# Shaping an antibody against the helices of a CsbD family protein

The antibody in this story covers a largely helical surface on a small CsbD family protein from Saccharibacillus. Lysines and glutamates share that surface with small polar side chains and an exposed leucine, and the target's C-terminal tail lies alongside.

Target sequence: METKVIKGRWNQTQHEAKKQWSKLTEADLAYIDGEKDRLIEKVRERYGHDAEAAELEYKSWASALTTGGNR

The binder is an Fv, the paired variable domains of a heavy and a light chain.

Starting design: VH: QVQLVQSGAEVKKPGASVKVSCKGSGYTFDDSYMHWVRQAPGQRLEWIGEIDPEYGETKYNQKFKGRVTLTVDISASTAYMELSSLRSEDTAVYYCARVRGYPWLYSDVIWGQGTLVTVSS VL: DVVMTQSPLSLPVTPGEPASISCRSSQSLLNSFGLNYLNWYLQKPGQSPQLLIYGAPVRASGVPDRFSGSGSGTDFTLKISRVEAEDVGVYYCMQVLQLPPTFGQGTKVEIK

Modelled complex:
Amino acid sequence: METKVIKGRWNQTQHEAKKQWSKLTEADLAYIDGEKDRLIEKVRERYGHDAEAAELEYKSWASALTTGGNR
Amino acid sequence: QVQLVQSGAEVKKPGASVKVSCKGSGYTFDDSYMHWVRQAPGQRLEWIGEIDPEYGETKYNQKFKGRVTLTVDISASTAYMELSSLRSEDTAVYYCARVRGYPWLYSDVIWGQGTLVTVSS
Amino acid sequence: DVVMTQSPLSLPVTPGEPASISCRSSQSLLNSFGLNYLNWYLQKPGQSPQLLIYGAPVRASGVPDRFSGSGSGTDFTLKISRVEAEDVGVYYCMQVLQLPPTFGQGTKVEIK
């Protein structure tokens, strides 16, 4: 459910992803194309995170987007 | 290298205002939230508020509502925290912290060195 | 505000001994995605706080594996398997689920 929302809105959400993970390149964002597994793959690559850390950060970010970004 | 460098220590009298600066370098300043946290001597850390430099949006701890103003100067890569109507209990070290992403559930957190503000008569 | 309560507040240790710090929140820190919004910081003498653990168990980059976090909901624990001299300082838990984010009282770890 949340994965499909992000995929369908990648144009809007990729800037938030870049803010979240500044080491992601423009080529990374294009490769990710809103796919959760690709985003986690690139976060792990760019930050040296293990799967637990990358999954945590993804879920935290996605949770904020799903709840309407309670700022 | 990412750095936050804060302005120097200040001594103020009760009722005055103080404005602490926090200059960021080594990153794109308007891509990250800036938070402010203080620590009175022997006390716990206390969140003051946050600002999104890109849009100027702020959120404040209700405890400081009406006395604190957070601002940014993007061209100078500098954030400011102004606290007015100072009291002796406002004596603390004031920190800025760059937090990438929202909320604080991420590894990418950088702190300034702290600014001691002393409020005494 | 979410109240964070740490125990003990003072923890003298002999180098090489384990240490354990408890943190309890007045409200659950578990969100609907199964994440715990609980971080641990160390503030060494004269320094800014540094992140040790985020999301309850996840070590921040560069943090030695002698540090581990555990717990869920309202009860959390930070453990140091073998305390070293460089580990002295004040440890804070911090909830980041609700505004304002709030910290525990701190646990001062000292070499005795």

Numbering runs sequentially along each chain and follows no antibody scheme. All structures and shifts in binding here come from computation, not measurement.

At the outset, heavy-chain Glu54 forms a salt bridge with target Lys19, while the CDR-H3 loop reaches target Gln20, Glu57 and Ser60. The light chain lies along the target helix from Glu52 to Ser63. Each step applies script-chosen changes to the working design, the best so far, and is judged against it.

## 1. Tighter or looser binding after light-chain Y37R and L99Y?

Looser, by prediction. Light-chain Tyr37 in CDR-L1 only grazes target Ser60 and Ser63, and Leu99 in CDR-L3 just reaches target Arg71. The variant cannot be placed reliably on the target, and such faint contacts do not explain the loss. Neither change is kept.

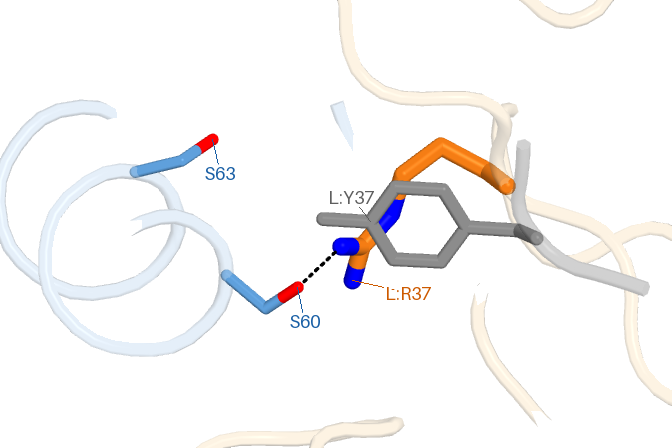
Light-chain Y37R is shown near target Ser60 and Ser63, with the old side chain gray, the new one orange and target residues blue. Dashes in these pictures mark polar contacts in a single prediction; the text counts only contacts that most of the models share.

## 2. Is light-chain Y54K with V58W an improvement or a regression?

A regression in predicted binding. Light-chain Tyr54, a framework residue, rests on target Leu56 and Glu57 and hydrogen-bonds to the latter. Val58 in CDR-L2 fits against target Glu52, Ala53 and Leu56. Tryptophan may be too bulky there, but the variant's pose is uncertain and either change could be responsible. The starting design stays.

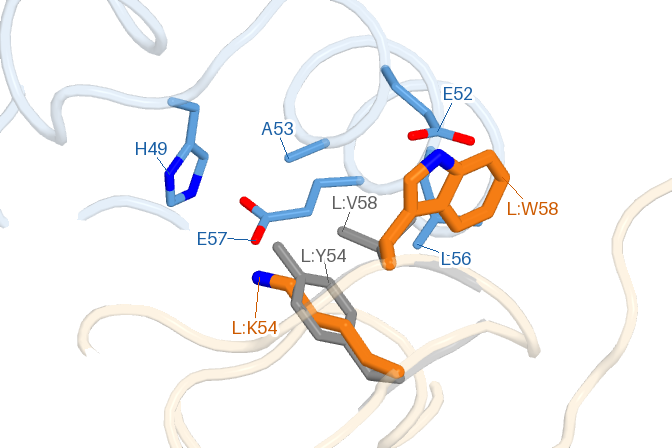
Light-chain V58W and Y54K are laid onto the earlier pose, beside target Glu52, Ala53, Leu56 and Glu57.

## 3. How do heavy-chain Y102Q and light-chain L99Q look for binding?

Poor: modelled binding deteriorates. Heavy-chain Tyr102 in CDR-H3 brushes target Gln20, Ala64 and Asn70, and light-chain Leu99 skims target Arg71. Both glutamines give up hydrophobic surface, though without a trustworthy pose the cause remains open. Both are discarded.

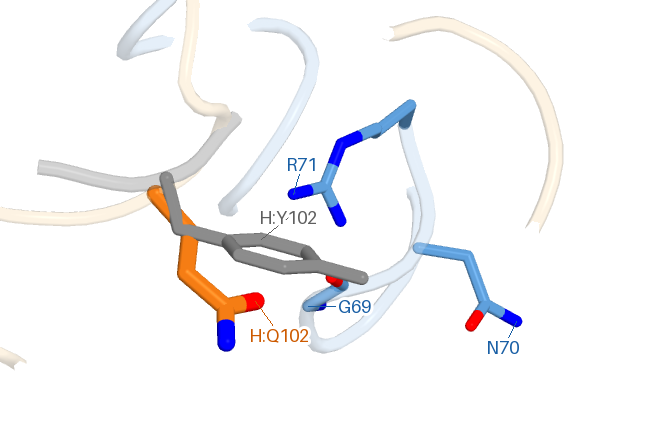
Heavy-chain Y102Q appears with target Gly69, Asn70 and Arg71.

## 4. Do heavy-chain D31P and P103A reduce binding?

No, they are predicted to increase it. In CDR-H1, Asp31 hardly meets target Lys19, whereas proline settles against it. In CDR-H3, Pro103 grazes target Ser60, while its alanine replacement lies against target Arg71.

Nearby, heavy-chain Glu54 gains a hydrogen bond to target His15 and heavy-chain Tyr102 leans on target Ala64, although heavy-chain Arg100 loses its packing with target Lys19. The loops may be seating themselves better. Both changes enter the working design.

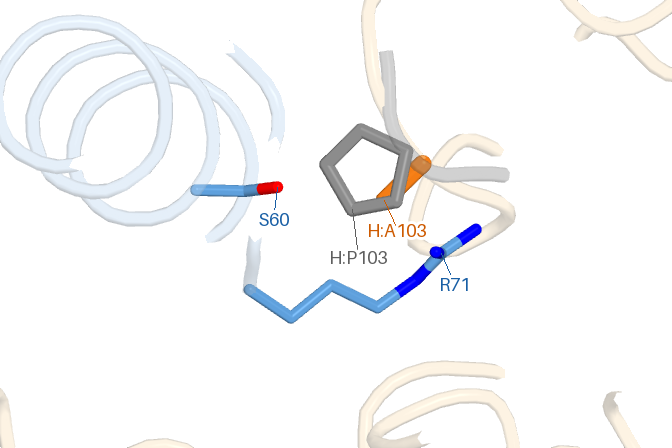
Heavy-chain P103A is drawn with target Ser60 and Arg71.

## 5. Would dropping heavy-chain Y106S mean missing a better binder?

No, it is expected to bind about the same. Tyr106 in CDR-H3 looks important: it hydrogen-bonds to target Gln20, Ser60 and the backbone of Trp61, and presses against target Glu57. Serine keeps only a faint touch on that glutamate. The contacts do not explain why so much can go at so little cost. The working design keeps tyrosine.

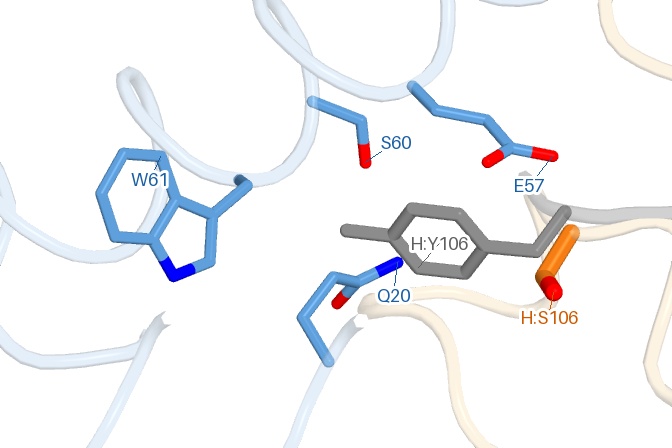
Heavy-chain Y106S sits among target Gln20, Glu57, Ser60 and Trp61.

## 6. Tighter or looser after heavy-chain P31D and D52E?

Neither, really, in the prediction. Restoring heavy-chain Asp31 gives up the packing against target Lys19. In CDR-H2, Asp52 forms a salt bridge with that lysine, while the longer glutamate finds no stable partner. Hydrogen bonds to target His15 and Ser60 also disappear. Keeping negative charge near the lysine may cushion these losses. Neither change is adopted.

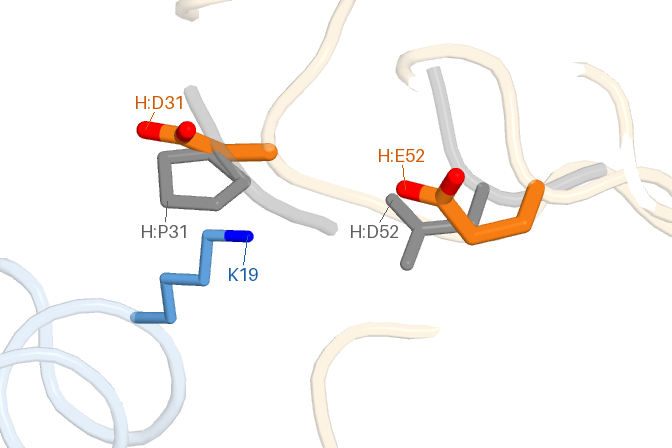
Heavy-chain P31D and D52E are shown with target Lys19.

## 7. Are light-chain L35F, Y54D, P57K and L97F an improvement or a regression?

A regression, as modelled. Leu35 in CDR-L1 lies against target Lys59 and Ser60, while Pro57 in CDR-L2 and Leu97 in CDR-L3 only skim target Glu52 and Arg71, respectively. Y54D replaces a hydrogen-bond partner of target Glu57 with a like charge. Repulsion is plausible, but four changes and no dependable pose leave it a guess. The set is rejected.

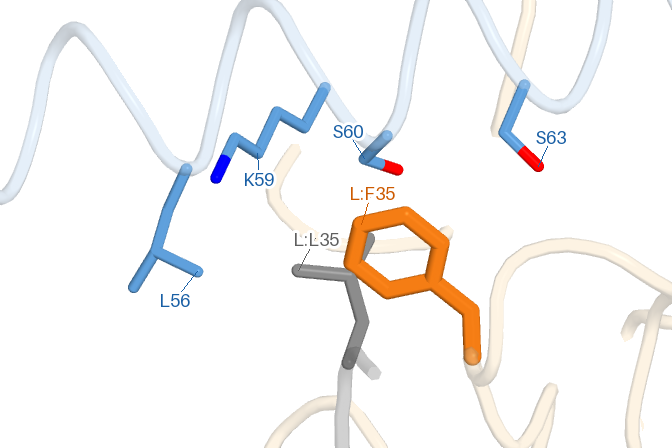
Light-chain L35F faces target Leu56, Lys59, Ser60 and Ser63.

## 8. How do heavy-chain T28I, P31I, Y102R and Y106S look for binding?

Promising: predicted binding improves. In CDR-H1, Ile28 brushes target Lys18 and Ser22 where threonine has no lasting contact, and Ile31 extends the packing from target Lys19 to Lys18. Lysine's long hydrocarbon stem makes a reasonable partner for isoleucine.

Heavy-chain Arg102 forms a salt bridge with target Glu16, replacing tyrosine's hydrogen bond to it and its packing against target Ala64, Leu65 and Gly69. Heavy-chain Ser106 again makes little contact, while heavy-chain Arg100 gains a hold on target Trp21 and the Gln20 backbone. All four changes carry forward, and none can take sole credit.

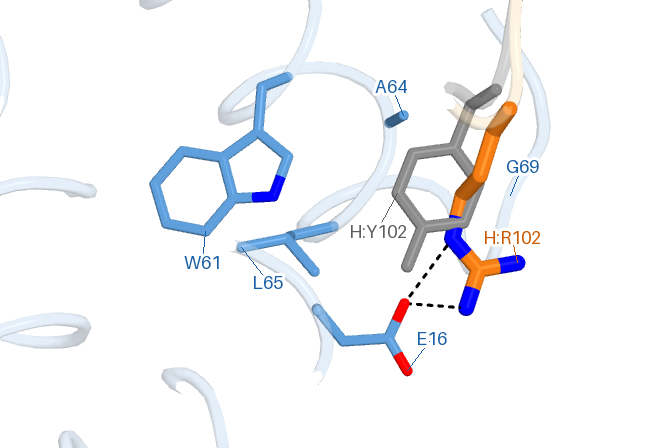
Heavy-chain Y102R appears with target Glu16, Trp61, Ala64, Leu65 and Gly69.

## 9. Does heavy-chain S106T reduce binding?

Yes, the prediction is that it does. Serine lightly touches target Gln20 and Glu57, and threonine only the latter. Heavy-chain Ser107 loses a backbone hydrogen bond to target Glu57, and heavy-chain Arg100 comes away from target Trp21. Since the much larger tyrosine is tolerated here, the trouble may be threonine's branching next to the backbone. Serine stays.

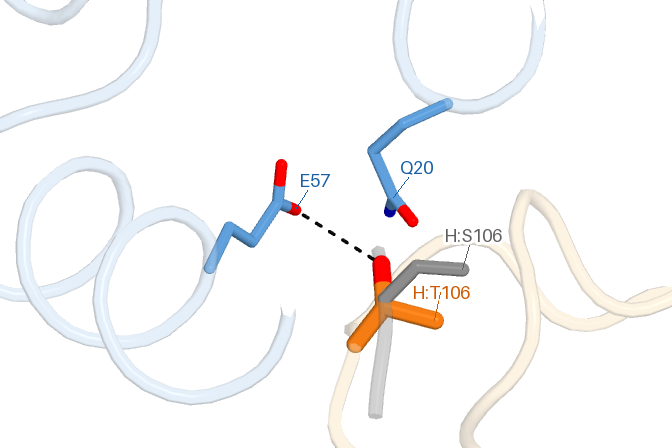
Heavy-chain S106T is drawn beside target Gln20 and Glu57.

## 10. Would skipping heavy-chain E54R with light-chain Y37R mean missing a better binder?

No, computed binding declines sharply. Heavy-chain Glu54 in CDR-H2 hydrogen-bonds to target His15 and pairs with target Lys19. Arginine loses both bonds, and heavy-chain Ile31 and Arg100 lose contacts too. Light-chain position 37 rests against target Arg71 with either side chain.

The charge reversal is the natural suspect, but Y37R also features in the weaker variant of step 1 and may contribute. Both are left behind.

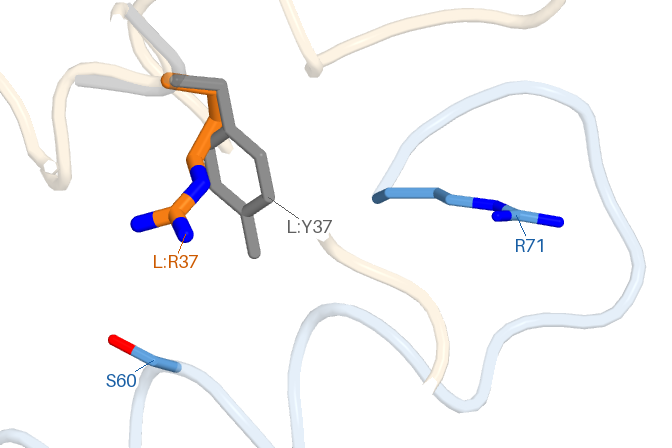
Light-chain Y37R is shown with target Ser60 and Arg71, with the old binder laid onto the new pose.

## 11. Tighter or looser binding after heavy-chain D52R?

Much looser, by prediction. Arginine gains a salt bridge with target Glu16, but puts a positive charge beside target Lys19, aspartate's former partner. Heavy-chain Glu54 also loses its grip on target His15. Step 6 gives up the same Lys19 bridge with little net effect, which suggests that repulsion and disturbed neighbours do the damage here. Aspartate stays.

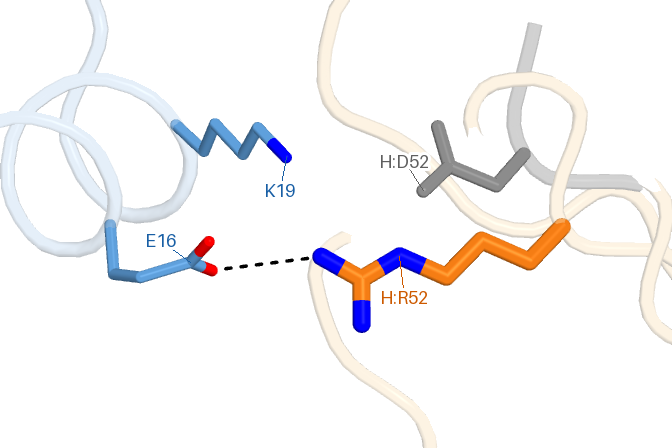
Heavy-chain D52R appears with target Glu16 and Lys19.

## 12. Is light-chain F33N an improvement or a regression?

An improvement in modelled binding. Phe33 in CDR-L1 simply leans on target Ser63. Asparagine hydrogen-bonds to that serine and to the backbone of target Lys59, so a small amide seems to suit this polar spot better than a ring.

Heavy-chain Leu105 and light-chain Leu35 also close onto target Leu56, although light-chain Asn31 loses its bond to target Ser63 and light-chain Tyr37 its packing with target Arg71. The change joins the working design.

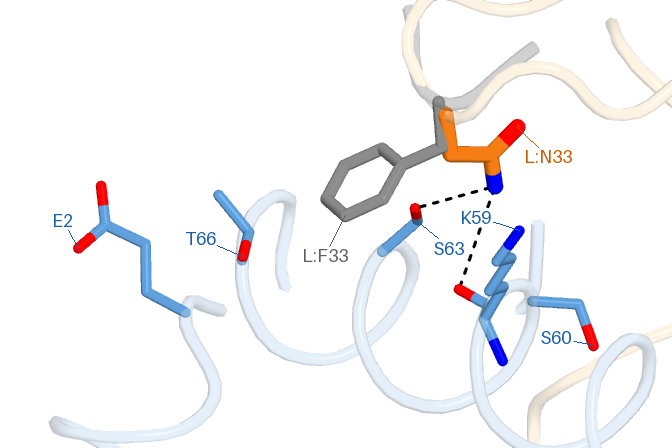
Light-chain F33N sits near target Glu2, Lys59, Ser60, Ser63 and Thr66.

## 13. How do heavy-chain D52Y, Y55N and R102K look alongside light-chain L35Y?

Very poor: predicted binding falls steeply. Heavy-chain Tyr52 touches target Lys19 but cannot pair with its charge, and heavy-chain Lys102 lies against target Gly69 instead of bridging to Glu16. Y55N removes faint CDR-H2 contacts with target His15 and Lys19, and light-chain Tyr35 trades target Ser60 for Glu55. The lost salt bridges are a likely cause, though they are not tested separately here. Nothing is kept.

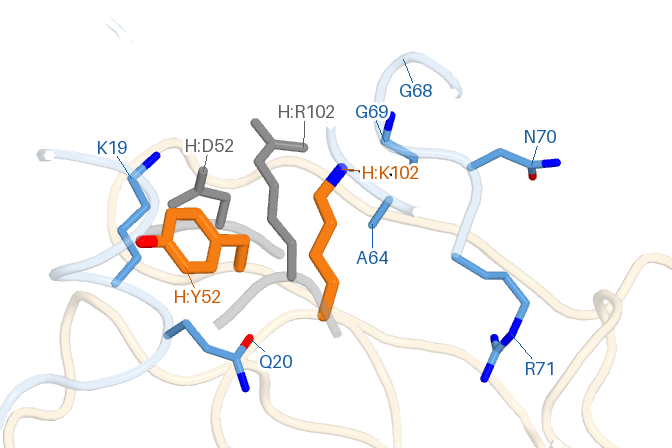
Heavy-chain R102K and D52Y are drawn with target residues including Lys19, Gln20, Ala64 and Gly69.

## 14. Do light-chain L97H and L99R reduce binding?

Yes, and the computed drop is large. Both CDR-L3 leucines only just reach target Arg71, and neither replacement holds a steady contact. The new arginine might repel the target's, or the leucines might support the loop, but the contacts alone do not account for a loss this size. The leucines remain.

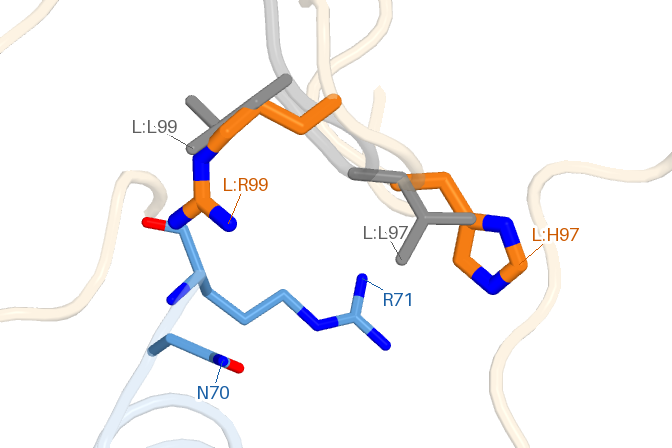
Light-chain L99R and L97H appear near target Asn70 and Arg71.

## 15. Would passing over heavy-chain Y33F and R100G mean missing a better binder?

No, the pair is expected to bind far more weakly. Tyr33 in CDR-H1 merely grazes target Lys19. Arg100 in CDR-H3, however, bridges to target Glu57, hydrogen-bonds to the Gln20 backbone and lies against target Gln20, Trp21 and Tyr47. Glycine removes that side chain and tends to loosen loops. This probably matters most, although the variant has no reliable pose to support the idea. The working design stands.

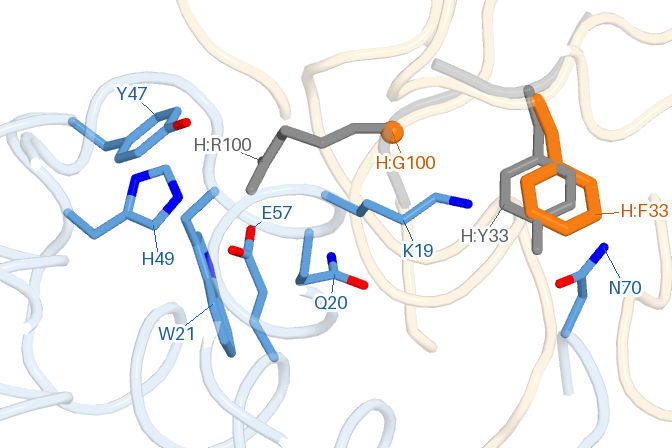
Heavy-chain R100G and Y33F are laid onto the earlier pose, near target Lys19, Gln20, Trp21, Tyr47 and Glu57.

## 16. Tighter or looser after heavy-chain R102Y and light-chain V96T?

Neither: predicted binding holds. Heavy-chain Tyr102 swaps the salt bridge with target Glu16 for a hydrogen bond, adding packing against target Trp61, Ala64 and Gly69. Thr96 in CDR-L3 hydrogen-bonds to target Arg71, which valine scarcely reaches, but light-chain Asn33 loses its bond to the target Lys59 backbone. Gains and losses appear to cancel, and the pair is not adopted.

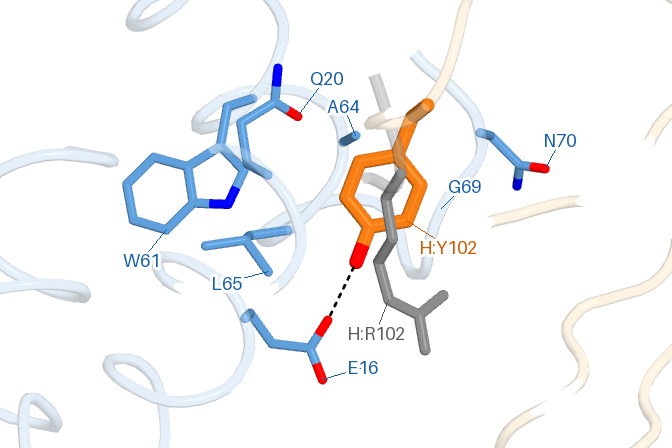
Heavy-chain R102Y is shown with target residues including Glu16, Trp61, Ala64 and Gly69.

## 17. Is heavy-chain Y33F with light-chain Y54R an improvement or a regression?

An improvement, as computed. Light-chain Arg54 preserves tyrosine's packing against target Leu56 and Glu57 and turns the hydrogen bond with that glutamate into a salt bridge. Heavy-chain Phe33, like tyrosine, only brushes target Lys19. Heavy-chain Ser106 now hydrogen-bonds to target Gln20 and rests on Glu57, while heavy-chain Arg100 loses its packing against Gln20.

The salt bridge is an appealing explanation, but the changes arrive together. Lysine at the same light-chain position fares worse alongside V58W in step 2, so positive charge is no guarantee. Both changes are kept.

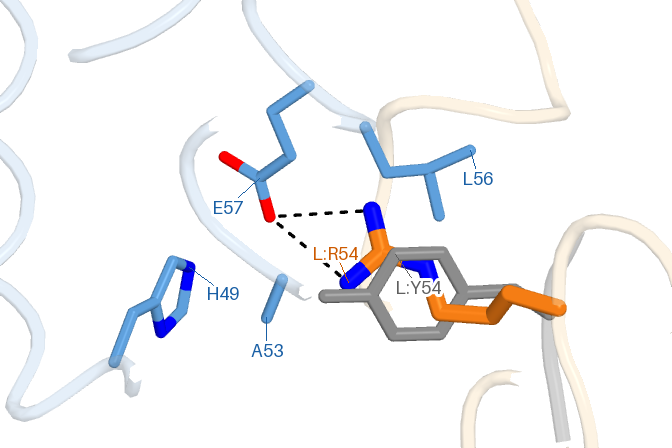
Light-chain Y54R faces target His49, Ala53, Leu56 and Glu57.

## What this target wants from a binder

Step 17 yields the best design, with a confidently modelled interface and far better predicted binding than the start. It carries heavy-chain T28I, D31I, Y33F, Y102R, P103A and Y106S, plus light-chain F33N and Y54R.

Final design: VH: QVQLVQSGAEVKKPGASVKVSCKGSGYIFDISFMHWVRQAPGQRLEWIGEIDPEYGETKYNQKFKGRVTLTVDISASTAYMELSSLRSEDTAVYYCARVRGRAWLSSDVIWGQGTLVTVSS VL: DVVMTQSPLSLPVTPGEPASISCRSSQSLLNSNGLNYLNWYLQKPGQSPQLLIRGAPVRASGVPDRFSGSGSGTDFTLKISRVEAEDVGVYYCMQVLQLPPTFGQGTKVEIK

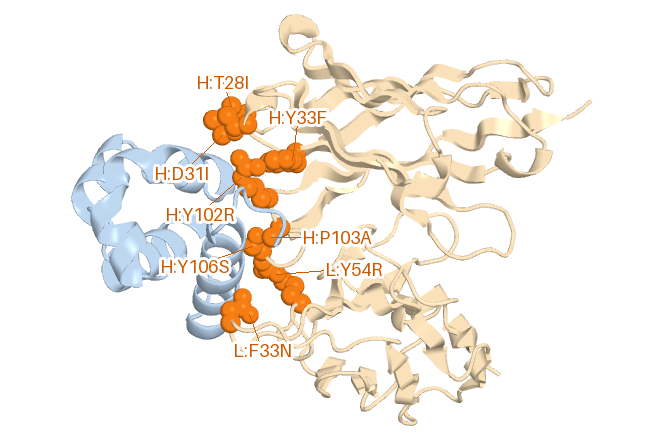
The whole final complex shows the target in pale blue and the binder in pale orange, with side chains that differ from the start as orange spheres.

The predictions favor charges matched locally. Acidic heavy-chain residues 52 and 54 face target Lys19, while heavy-chain Arg100 and light-chain Arg54 meet target Glu57. Heavy-chain position 102 does well with a side chain that reaches target Glu16, whether arginine or tyrosine.

Around those pairs, they favor aliphatic packing: heavy-chain Ile31 against target Lys19, and heavy-chain Leu105 with light-chain Leu35 and Val58 around target Leu56. Light-chain position 33 prefers hydrogen-bonding asparagine to phenylalanine, and heavy-chain position 106 accepts serine or tyrosine.

The clearest things to avoid, each predicted to weaken binding on its own, are arginine at heavy-chain 52 and threonine at heavy-chain 106. Combined changes also argue against reversing the charge of heavy-chain Glu54, removing heavy-chain Arg100, placing arginine at light-chain 37, or replacing light-chain Leu97 and Leu99, however slight those leucines' contacts look.